A tyrosine sits in a loop next to a proline, near a strand rich in valine and leucine. This is our site on the target, the bacterial spore germination immunoglobulin-like domain-containing protein from Solirubrobacter ginsenosidimutans.

Here is the target: MLRVTVAAPVKLKTNRSSTRNKRSIKFTGSVPGAPKDARARVDLQAWAGRWVTFASATVRNGAFASSYTFTRTFSPTTYRFRAVLPSDPDFPYAAGKSREVHVRVRP

And here is our starting minibinder, 82 residues long: SARARIEAAYRRLLAEVLRESPHPTPQQVRAFAQRLAGHFEAVRSEVSRAEFRRMLRERERQVGRDLGGFTVRFIPEGEEEQ

Structure prediction before any mutation:
């Protein structure tokens, strides 16, 4: 018997592609097709040898937002970010992942 | 042929879901995919295992193109996929 999984698209962007240590960036994103009254949470992740969740954001009206302040960038570093809509029995989407967003950060 | 039967079922089911909603929800896409999986099961014994998997992969890609970037996977019993 075939099992079926469906993952919704997740979109993620930032307000800038580069910044300096001790500065903030803003993340915005969407889950296209999400029901208006559904409550969902997305995990904001950064790559550090594995994907590490650093924040969680609530999806409202198909959109979410978060911010991040760089505090430990002591040499030029390109950070890899993504958003993940995890599987949730209270929300009718299967897990989904955004494309990566890269941010260059200088000390 | 099995491929022709799957193509006909795919087109019918796609037309039905898009008539119901031009921007289908994940639940509607799941229902579409579950119905399509039933048609795959009906032809499974008519083709080799390798051909069956090629047919599944083909339709997975087509759903992504036709239904707004949703990722659908058909997972045969006893397997796990991303």
């Amino acid at each position: 018997m075939l099992r079926v999984t469906v993952a919704a698209p997740v979109k993620l962007k930032t307000n800038r592609s580069s910044t300096r240590n001790k500065r903030s960036i803003k993340f915005t994103g969407s889950v296209p097709g999400a029901p208006k009254d559904a409550r969902a949470r997305v995990d904001l992740q950064a790559w550090a040898g594995r994907w590490v969740t650093f924040a969680s954001a609530t999806v409202r009206n198909g959109a979410f937002a978060s911010s991040y302040t760089f505090t430990r960038t002591f040499s030029p570093t390109t950070y890899r970010f993504r958003a993940v809509l995890p599987s949730d029995p209270d929300f009718p989407y299967a897990a989904g992942k955004s494309r990566e967003v890269h941010v260059r950060v200088r000390p | 042929s099995a491929r022709a039967r799957i193509e006909a079922a795919y087109r019918r089911l796609l037309a039905e879901v898009l008539r119901e909603s031009p921007h289908p929800t994940p639940q509607q896409v799941r229902a579409f995919a579950q119905r399509l999986a039933g048609h795959f099961e009906a032809v499974r014994s008519e083709v080799s295992r390798a051909e069956f998997r090629r047919m599944l992969r083909e339709r997975e890609r087509q759903v992504g193109r036709d239904l707004g970037g949703f990722t659908v996977r058909f997972i045969p019993e006893g397997e796990e996929e991303q």

Every verdict on binding comes from a prediction, and the structures too are computed rather than measured. The binder lays its second helix against the site and pairs its own strand with the target's. We mutate only the binder, comparing each design with the best so far, which we call the baseline.

## Design 1: positions 26 and 71

We begin with P26->I and T71->I. The proline, in helix 2, rests against target Y93, while the threonine, in the strand, makes a backbone hydrogen bond with target A7.

The predicted call: better, so both mutations stay. I26 keeps the tyrosine contact, adds target V6, A7 and A8, and bonds backbone to backbone with target G33. I71 pairs as before. The broader packing at 26 is a likely explanation, though the mutations aren't tested separately.

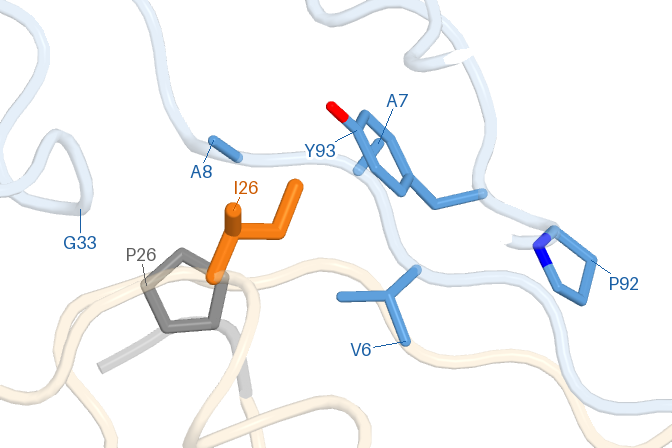
P26->I, with the old side chain gray, the new one orange, and target residues including V6, A8, G33 and Y93 blue. Here and below, any dashes link polar atoms that lie close in one sampled model; the text follows the consensus of the predictions, so the two can differ.

## Design 2: positions 33 and 70

Next come A33->Y and F70->Y. The helical alanine only grazes target V4 and V6; the loop phenylalanine lies against target A8, P9 and G33.

Following these mutations, the binder is predicted to hold less tightly, and we discard them. Y33 meets target V4, Y70 trades target G33 for V6, and binder E77 loses its backbone pairing with target M1. Added bulk may shift the fit.

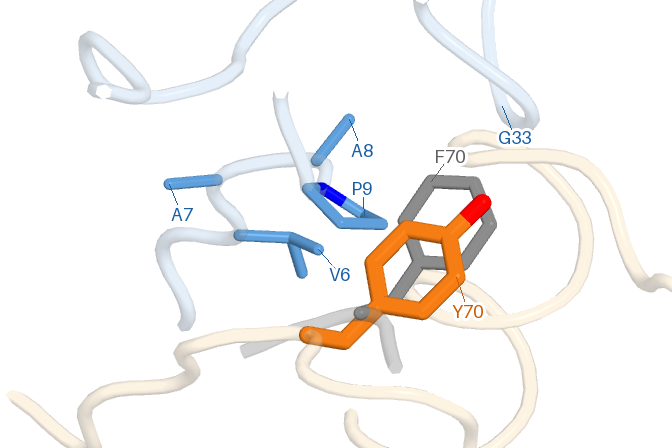
F70->Y beside target V6, A8, P9 and G33.

## Design 3: position 77

E77->D shortens a loop residue whose backbone pairs with target M1.

The modelled interface is plausibly as stable as before, so we keep glutamate. Aspartate preserves the charge and the pairing, and its extra contact with target M1 apparently adds little.

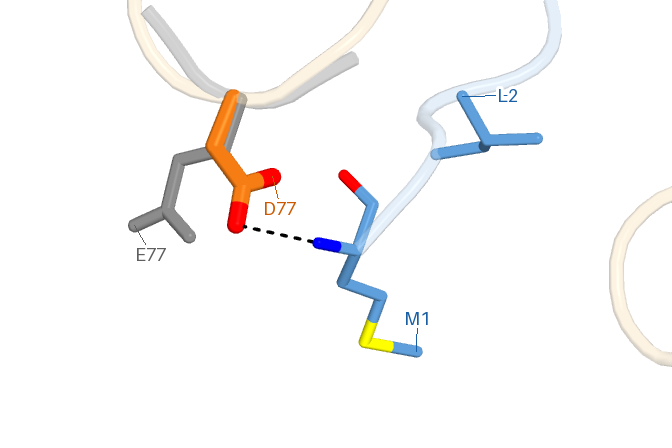
E77->D near target M1 and L2.

## Design 4: position 30

Now consider R30->L in helix 2, where the arginine leans on target V6 and F91.

The computed call: better, and leucine joins the baseline. It touches target V6, P92 and Y93. This nonpolar patch probably suits an uncharged side chain, since a charge is costly to pull out of water.

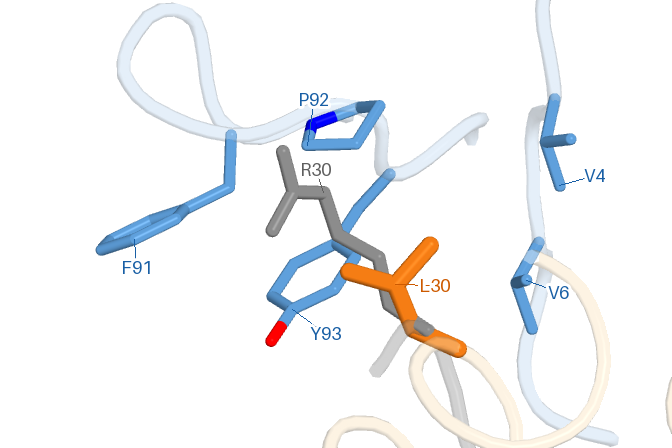
R30->L among target V6, F91, P92 and Y93.

## Design 5: positions 25, 26 and 76

We combine T25->K, I26->Y and P76->M. Loop residue T25 brushes target G33 and A34. I26 contacts target V6, A8, P35 and Y93 and bonds to G33, while P76, in the strand, sits on target L2.

We now expect weaker binding, so the baseline stands. Y26 keeps only target Y93, while K25 and M76 hardly reach the target. Perhaps the ring cannot fit where isoleucine does, though the loss at 76 may also matter.

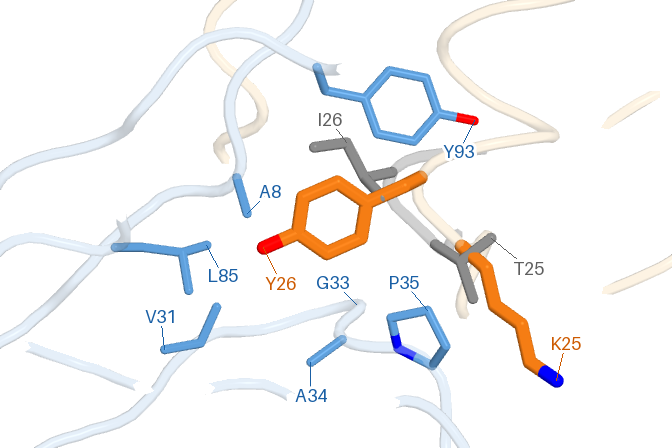
I26->Y and T25->K with target A8, G33, P35 and Y93.

## Design 6: positions 26 and 56

I26->Y returns, replacing the same isoleucine, alongside L56->I in helix 3, where leucine touches target L2.

The predicted interface is plausibly less stable, and we keep neither. I56 still touches target L2. Y26 holds the bond to target G33 this time but again packs only against Y93, which binder L30 loses. Suspicion grows around the substitution at 26.

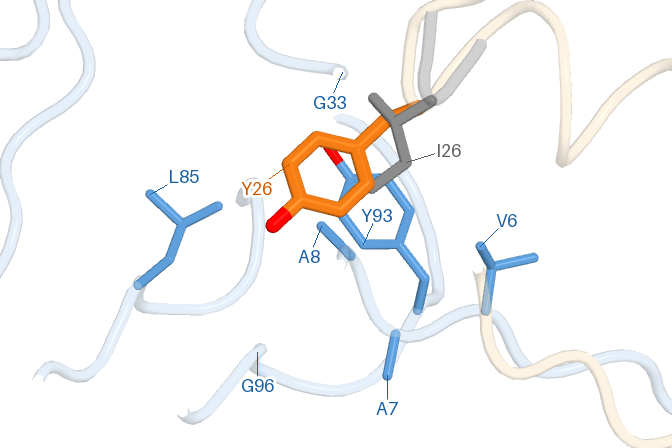
I26->Y with target V6, A8, G33 and Y93.

## Design 7: position 77 again

We retry E77->D on the current baseline, where glutamate touches target M1 and hydrogen-bonds to its backbone.

The predicted call: no real difference, so E77 stays. Aspartate loses the backbone-to-backbone bond but keeps its other contacts with target M1, suggesting a forgiving end to the pairing.

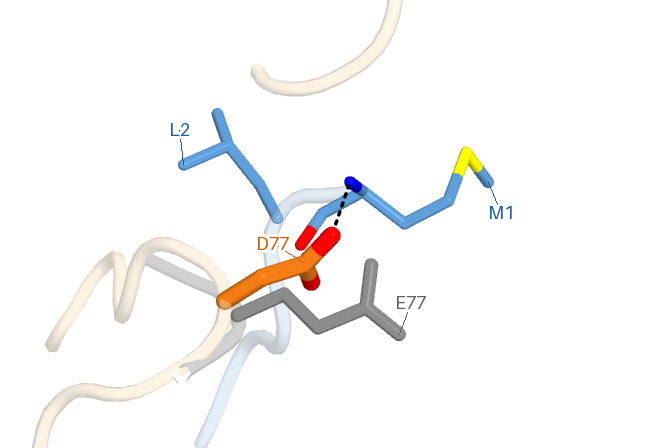
E77->D alongside target M1 and L2.

## Design 8: position 29

V29->L adds one carbon to a helix 2 residue resting on target V6.

Following this mutation, the binder is predicted to bind far less tightly, and valine remains. Though larger, L29 scarcely touches target V6, and binder L30 picks up target V4. Leucine's shape may force the helix to sit differently.

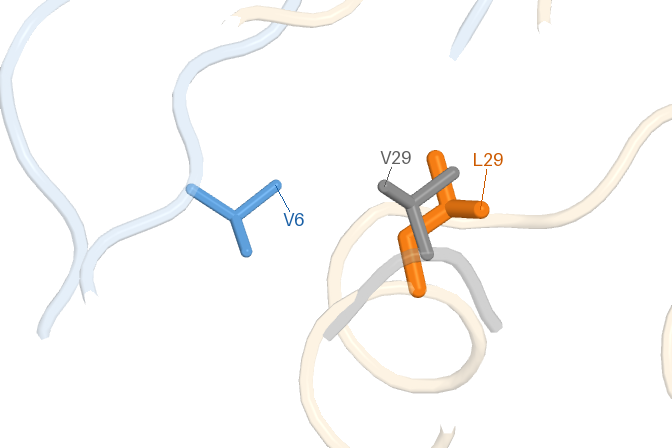
V29->L next to target V6.

## Design 9: positions 26, 71 and 80

Take I26->A, I71->P and E80->P. I26 nestles among target V6, A8, P35 and Y93, I71 pairs with target A7, and loop residue E80 has no lasting partner.

The computed interface is plausibly far less stable, so we move on. No reliable bound arrangement emerges, leaving no contacts to inspect. Chemistry suggests reasons: alanine offers less packing surface, and proline lacks the amide hydrogen used in strand pairing.

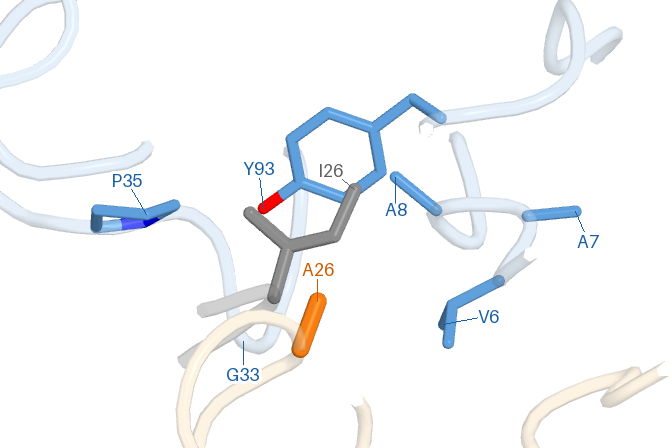
I26->A with target V6, A8, P35 and Y93.

## Design 10: positions 30 and 73

Here we have L30->Y and R73->Y. The leucine covers target V6, P92 and Y93; the arginine's backbone pairs with target T5.

The modelled call: about the same, leaving the baseline unchanged. Y30 contacts target V4, V6 and Y93, and Y73 keeps its bond while packing against target T5. Binder V29 loses target V6, so gains and losses may cancel.

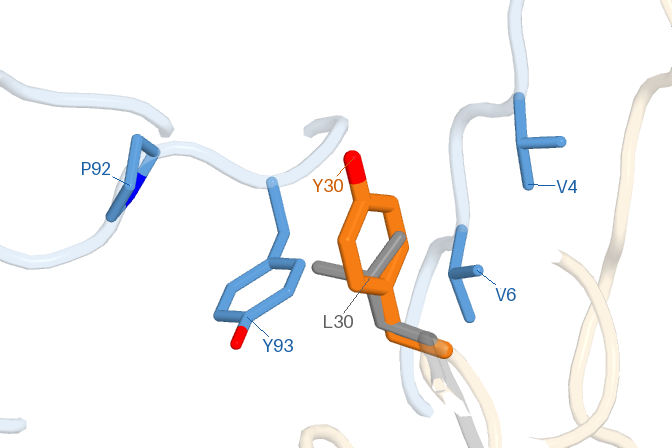
L30->Y among target V4, V6, P92 and Y93.

## Design 11: position 70

What about F70->Q? The ring currently spans target V6, A8, P9 and G33.

We expect much weaker binding after this mutation, and keep phenylalanine. Glutamine retains only target A8. A flexible, polar side chain seems a poor cover for this nonpolar surface.

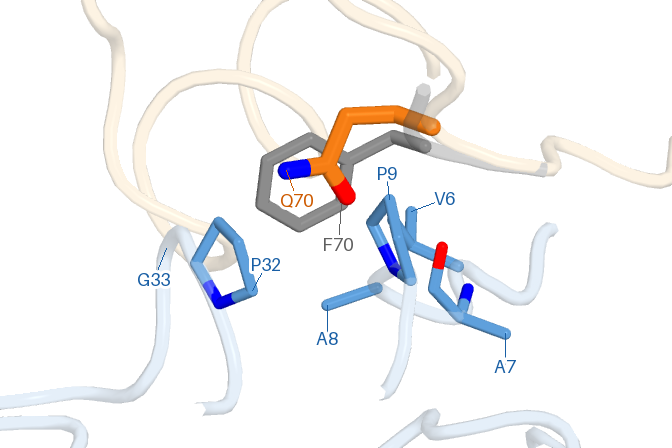
F70->Q with target V6, A8, P9 and G33.

## Design 12: positions 37, 41 and 71

Next are A37->G, E41->H and I71->A. In helix 2, A37 touches target L2, while E41 contacts target M1 and L2 and bonds to the latter's backbone. I71 pairs with target A7.

The predicted interface is plausibly as stable as before, and we adopt nothing. G37 and H41 make only glancing contact, and the contacts don't explain why that costs so little. A71 still pairs, presumably because that bond needs only backbone.

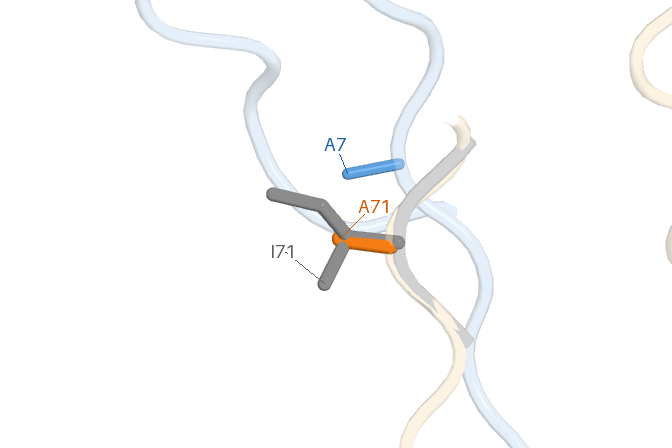
I71->A beside target A7.

## Design 13: positions 27, 34 and 64

Now we make Q27->P, Q34->L and G64->Y. In helix 2, Q27 rests on target P35 and Q34 skims target V4. G64, in helix 3, has no steady contact.

The predicted call: better, and we carry all three forward. P27 keeps target P35, which binder T25 now also reaches, and L34 settles against target V4. Binder I26 shifts its packing from target V6 to G33, while Y64 stays unengaged. New nonpolar contact may help, but no single mutation can claim the credit.

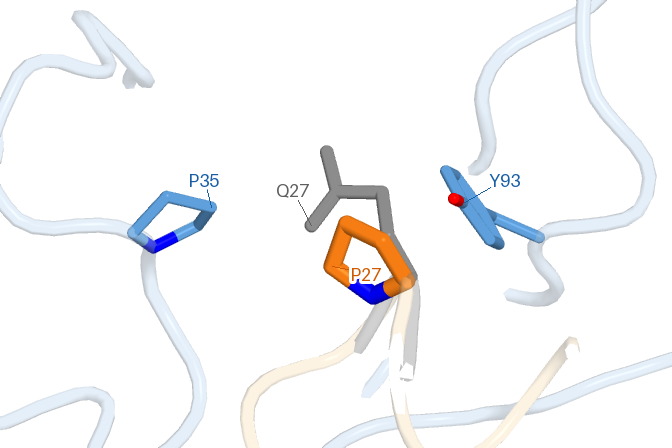
Q27->P with target P35 and Y93.

## Design 14: positions 24, 26 and 41

Consider P24->D, I26->V and E41->R. Loop residue P24 grazes target G33, I26 contacts target A8, G33 and Y93, and E41 engages target M1 and L2.

Following these mutations, predicted binding is far weaker, so we drop them. V26 loses both packing and bonding with target G33. D24 hardly touches the target, R41 keeps the bond to target L2, and binder T25 and A37 lose their contacts. The start of helix 2 may be unseated.

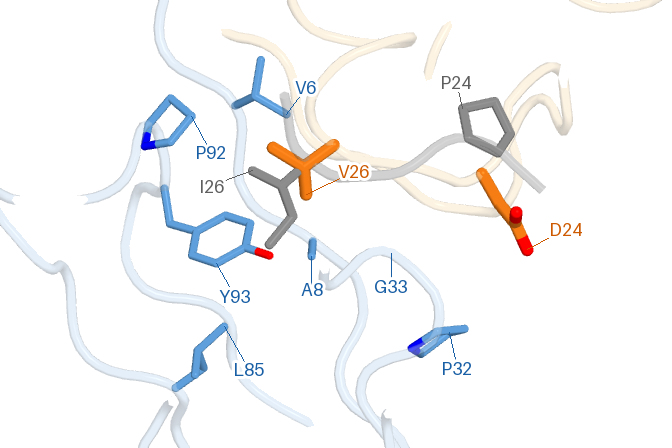
I26->V and P24->D near target A8, P32, G33 and Y93.

## Design 15: positions 24, 70 and 71

We try P24->T, F70->L and I71->V. P24 brushes target G33, F70 covers target V6, A8, P9 and G33, and I71 pairs with target A7.

The modelled interface is plausibly far less stable, and the baseline holds. The binder cannot be placed with confidence, so contacts tell us nothing. Losing the ring is a reasonable suspect, given design 11.

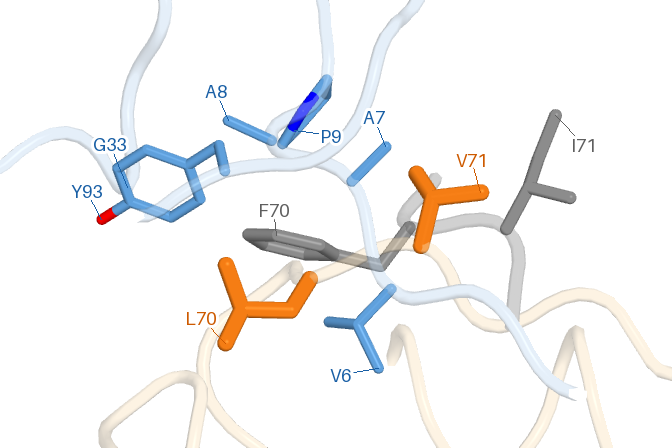
F70->L and I71->V with target V6, A7, A8, P9 and G33.

## Design 16: positions 77 and 81

E77->D now comes with E81->D. E77 pairs with target M1 and forms a salt bridge with target R3, while E81, in the tail, has no regular partner.

The computed call: little difference, so both glutamates stay. D77 gives up the salt bridge but still contacts target M1, and D81 skims target R3 and T5. The bridge appears dispensable.

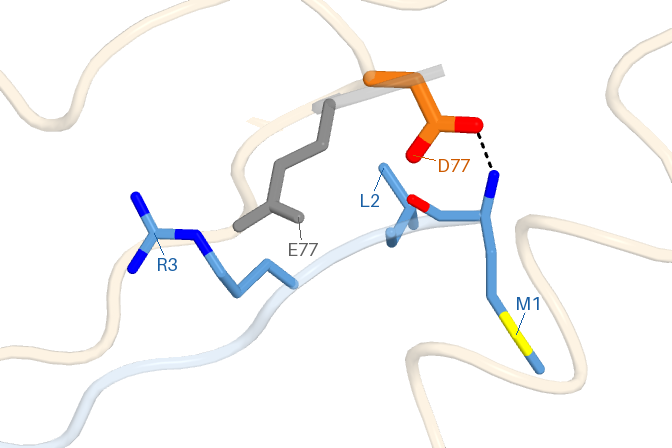
E77->D beside target M1, L2 and R3.

## Design 17: positions 26, 70 and 75

Here are I26->H, F70->Q and I75->T. I26 meets target A8, G33 and Y93; F70 covers target V6, A8, P9 and G33; and strand residue I75 both pairs with and leans on target R3.

We expect this binder to hold far less tightly, and set it aside. H26 keeps most contacts, but Q70 merely grazes the surface and T75 retains only its backbone bond. Trading nonpolar packing for polar groups is the likely cost.

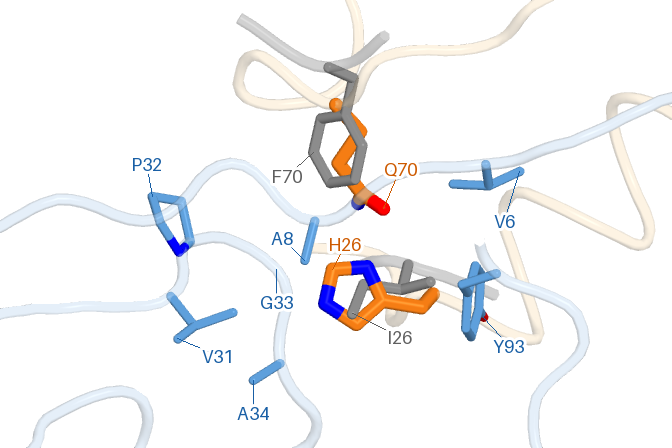
I26->H and F70->Q among target V6, A8, G33 and Y93.

## What the target wants

Our best is design 13, predicted to bind far better than the start, with a confidently modelled interface. It carries P26->I, Q27->P, R30->L, Q34->L, G64->Y and T71->I.

Here is its sequence: SARARIEAAYRRLLAEVLRESPHPTIPQVLAFALRLAGHFEAVRSEVSRAEFRRMLRERERQVYRDLGGFIVRFIPEGEEEQ

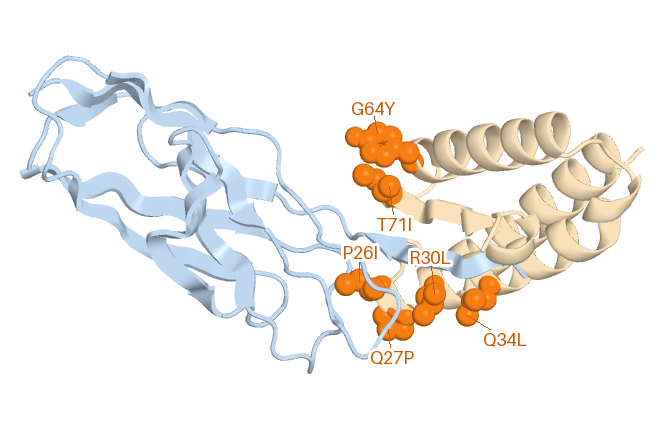
The whole final complex, with the target pale blue, the binder pale orange, and side chains that differ from the start as orange spheres.

The predictions favor a paired strand flanked by closely fitted nonpolar side chains. Binder positions 71, 73 and 75 pair with target A7, T5 and R3. Side chains can vary at 71 and 73, and either acid serves at 77. Binder F40, F52, L56 and F74 surround target L2, though their importance goes largely untested.

On the binder, the clearest predicted preferences are valine at 29, against target V6; phenylalanine at 70, over target V6, A8, P9 and G33; and an uncharged, hydrophobic residue such as leucine at 30, by target Y93. Isoleucine at 26, proline at 27 and leucine at 34 also look favorable, on evidence from combined mutations only.

The predictions argue against leucine at 29, arginine at 30 and giving up the ring at 70, and more tentatively against replacing isoleucine at 26 or putting proline at 71.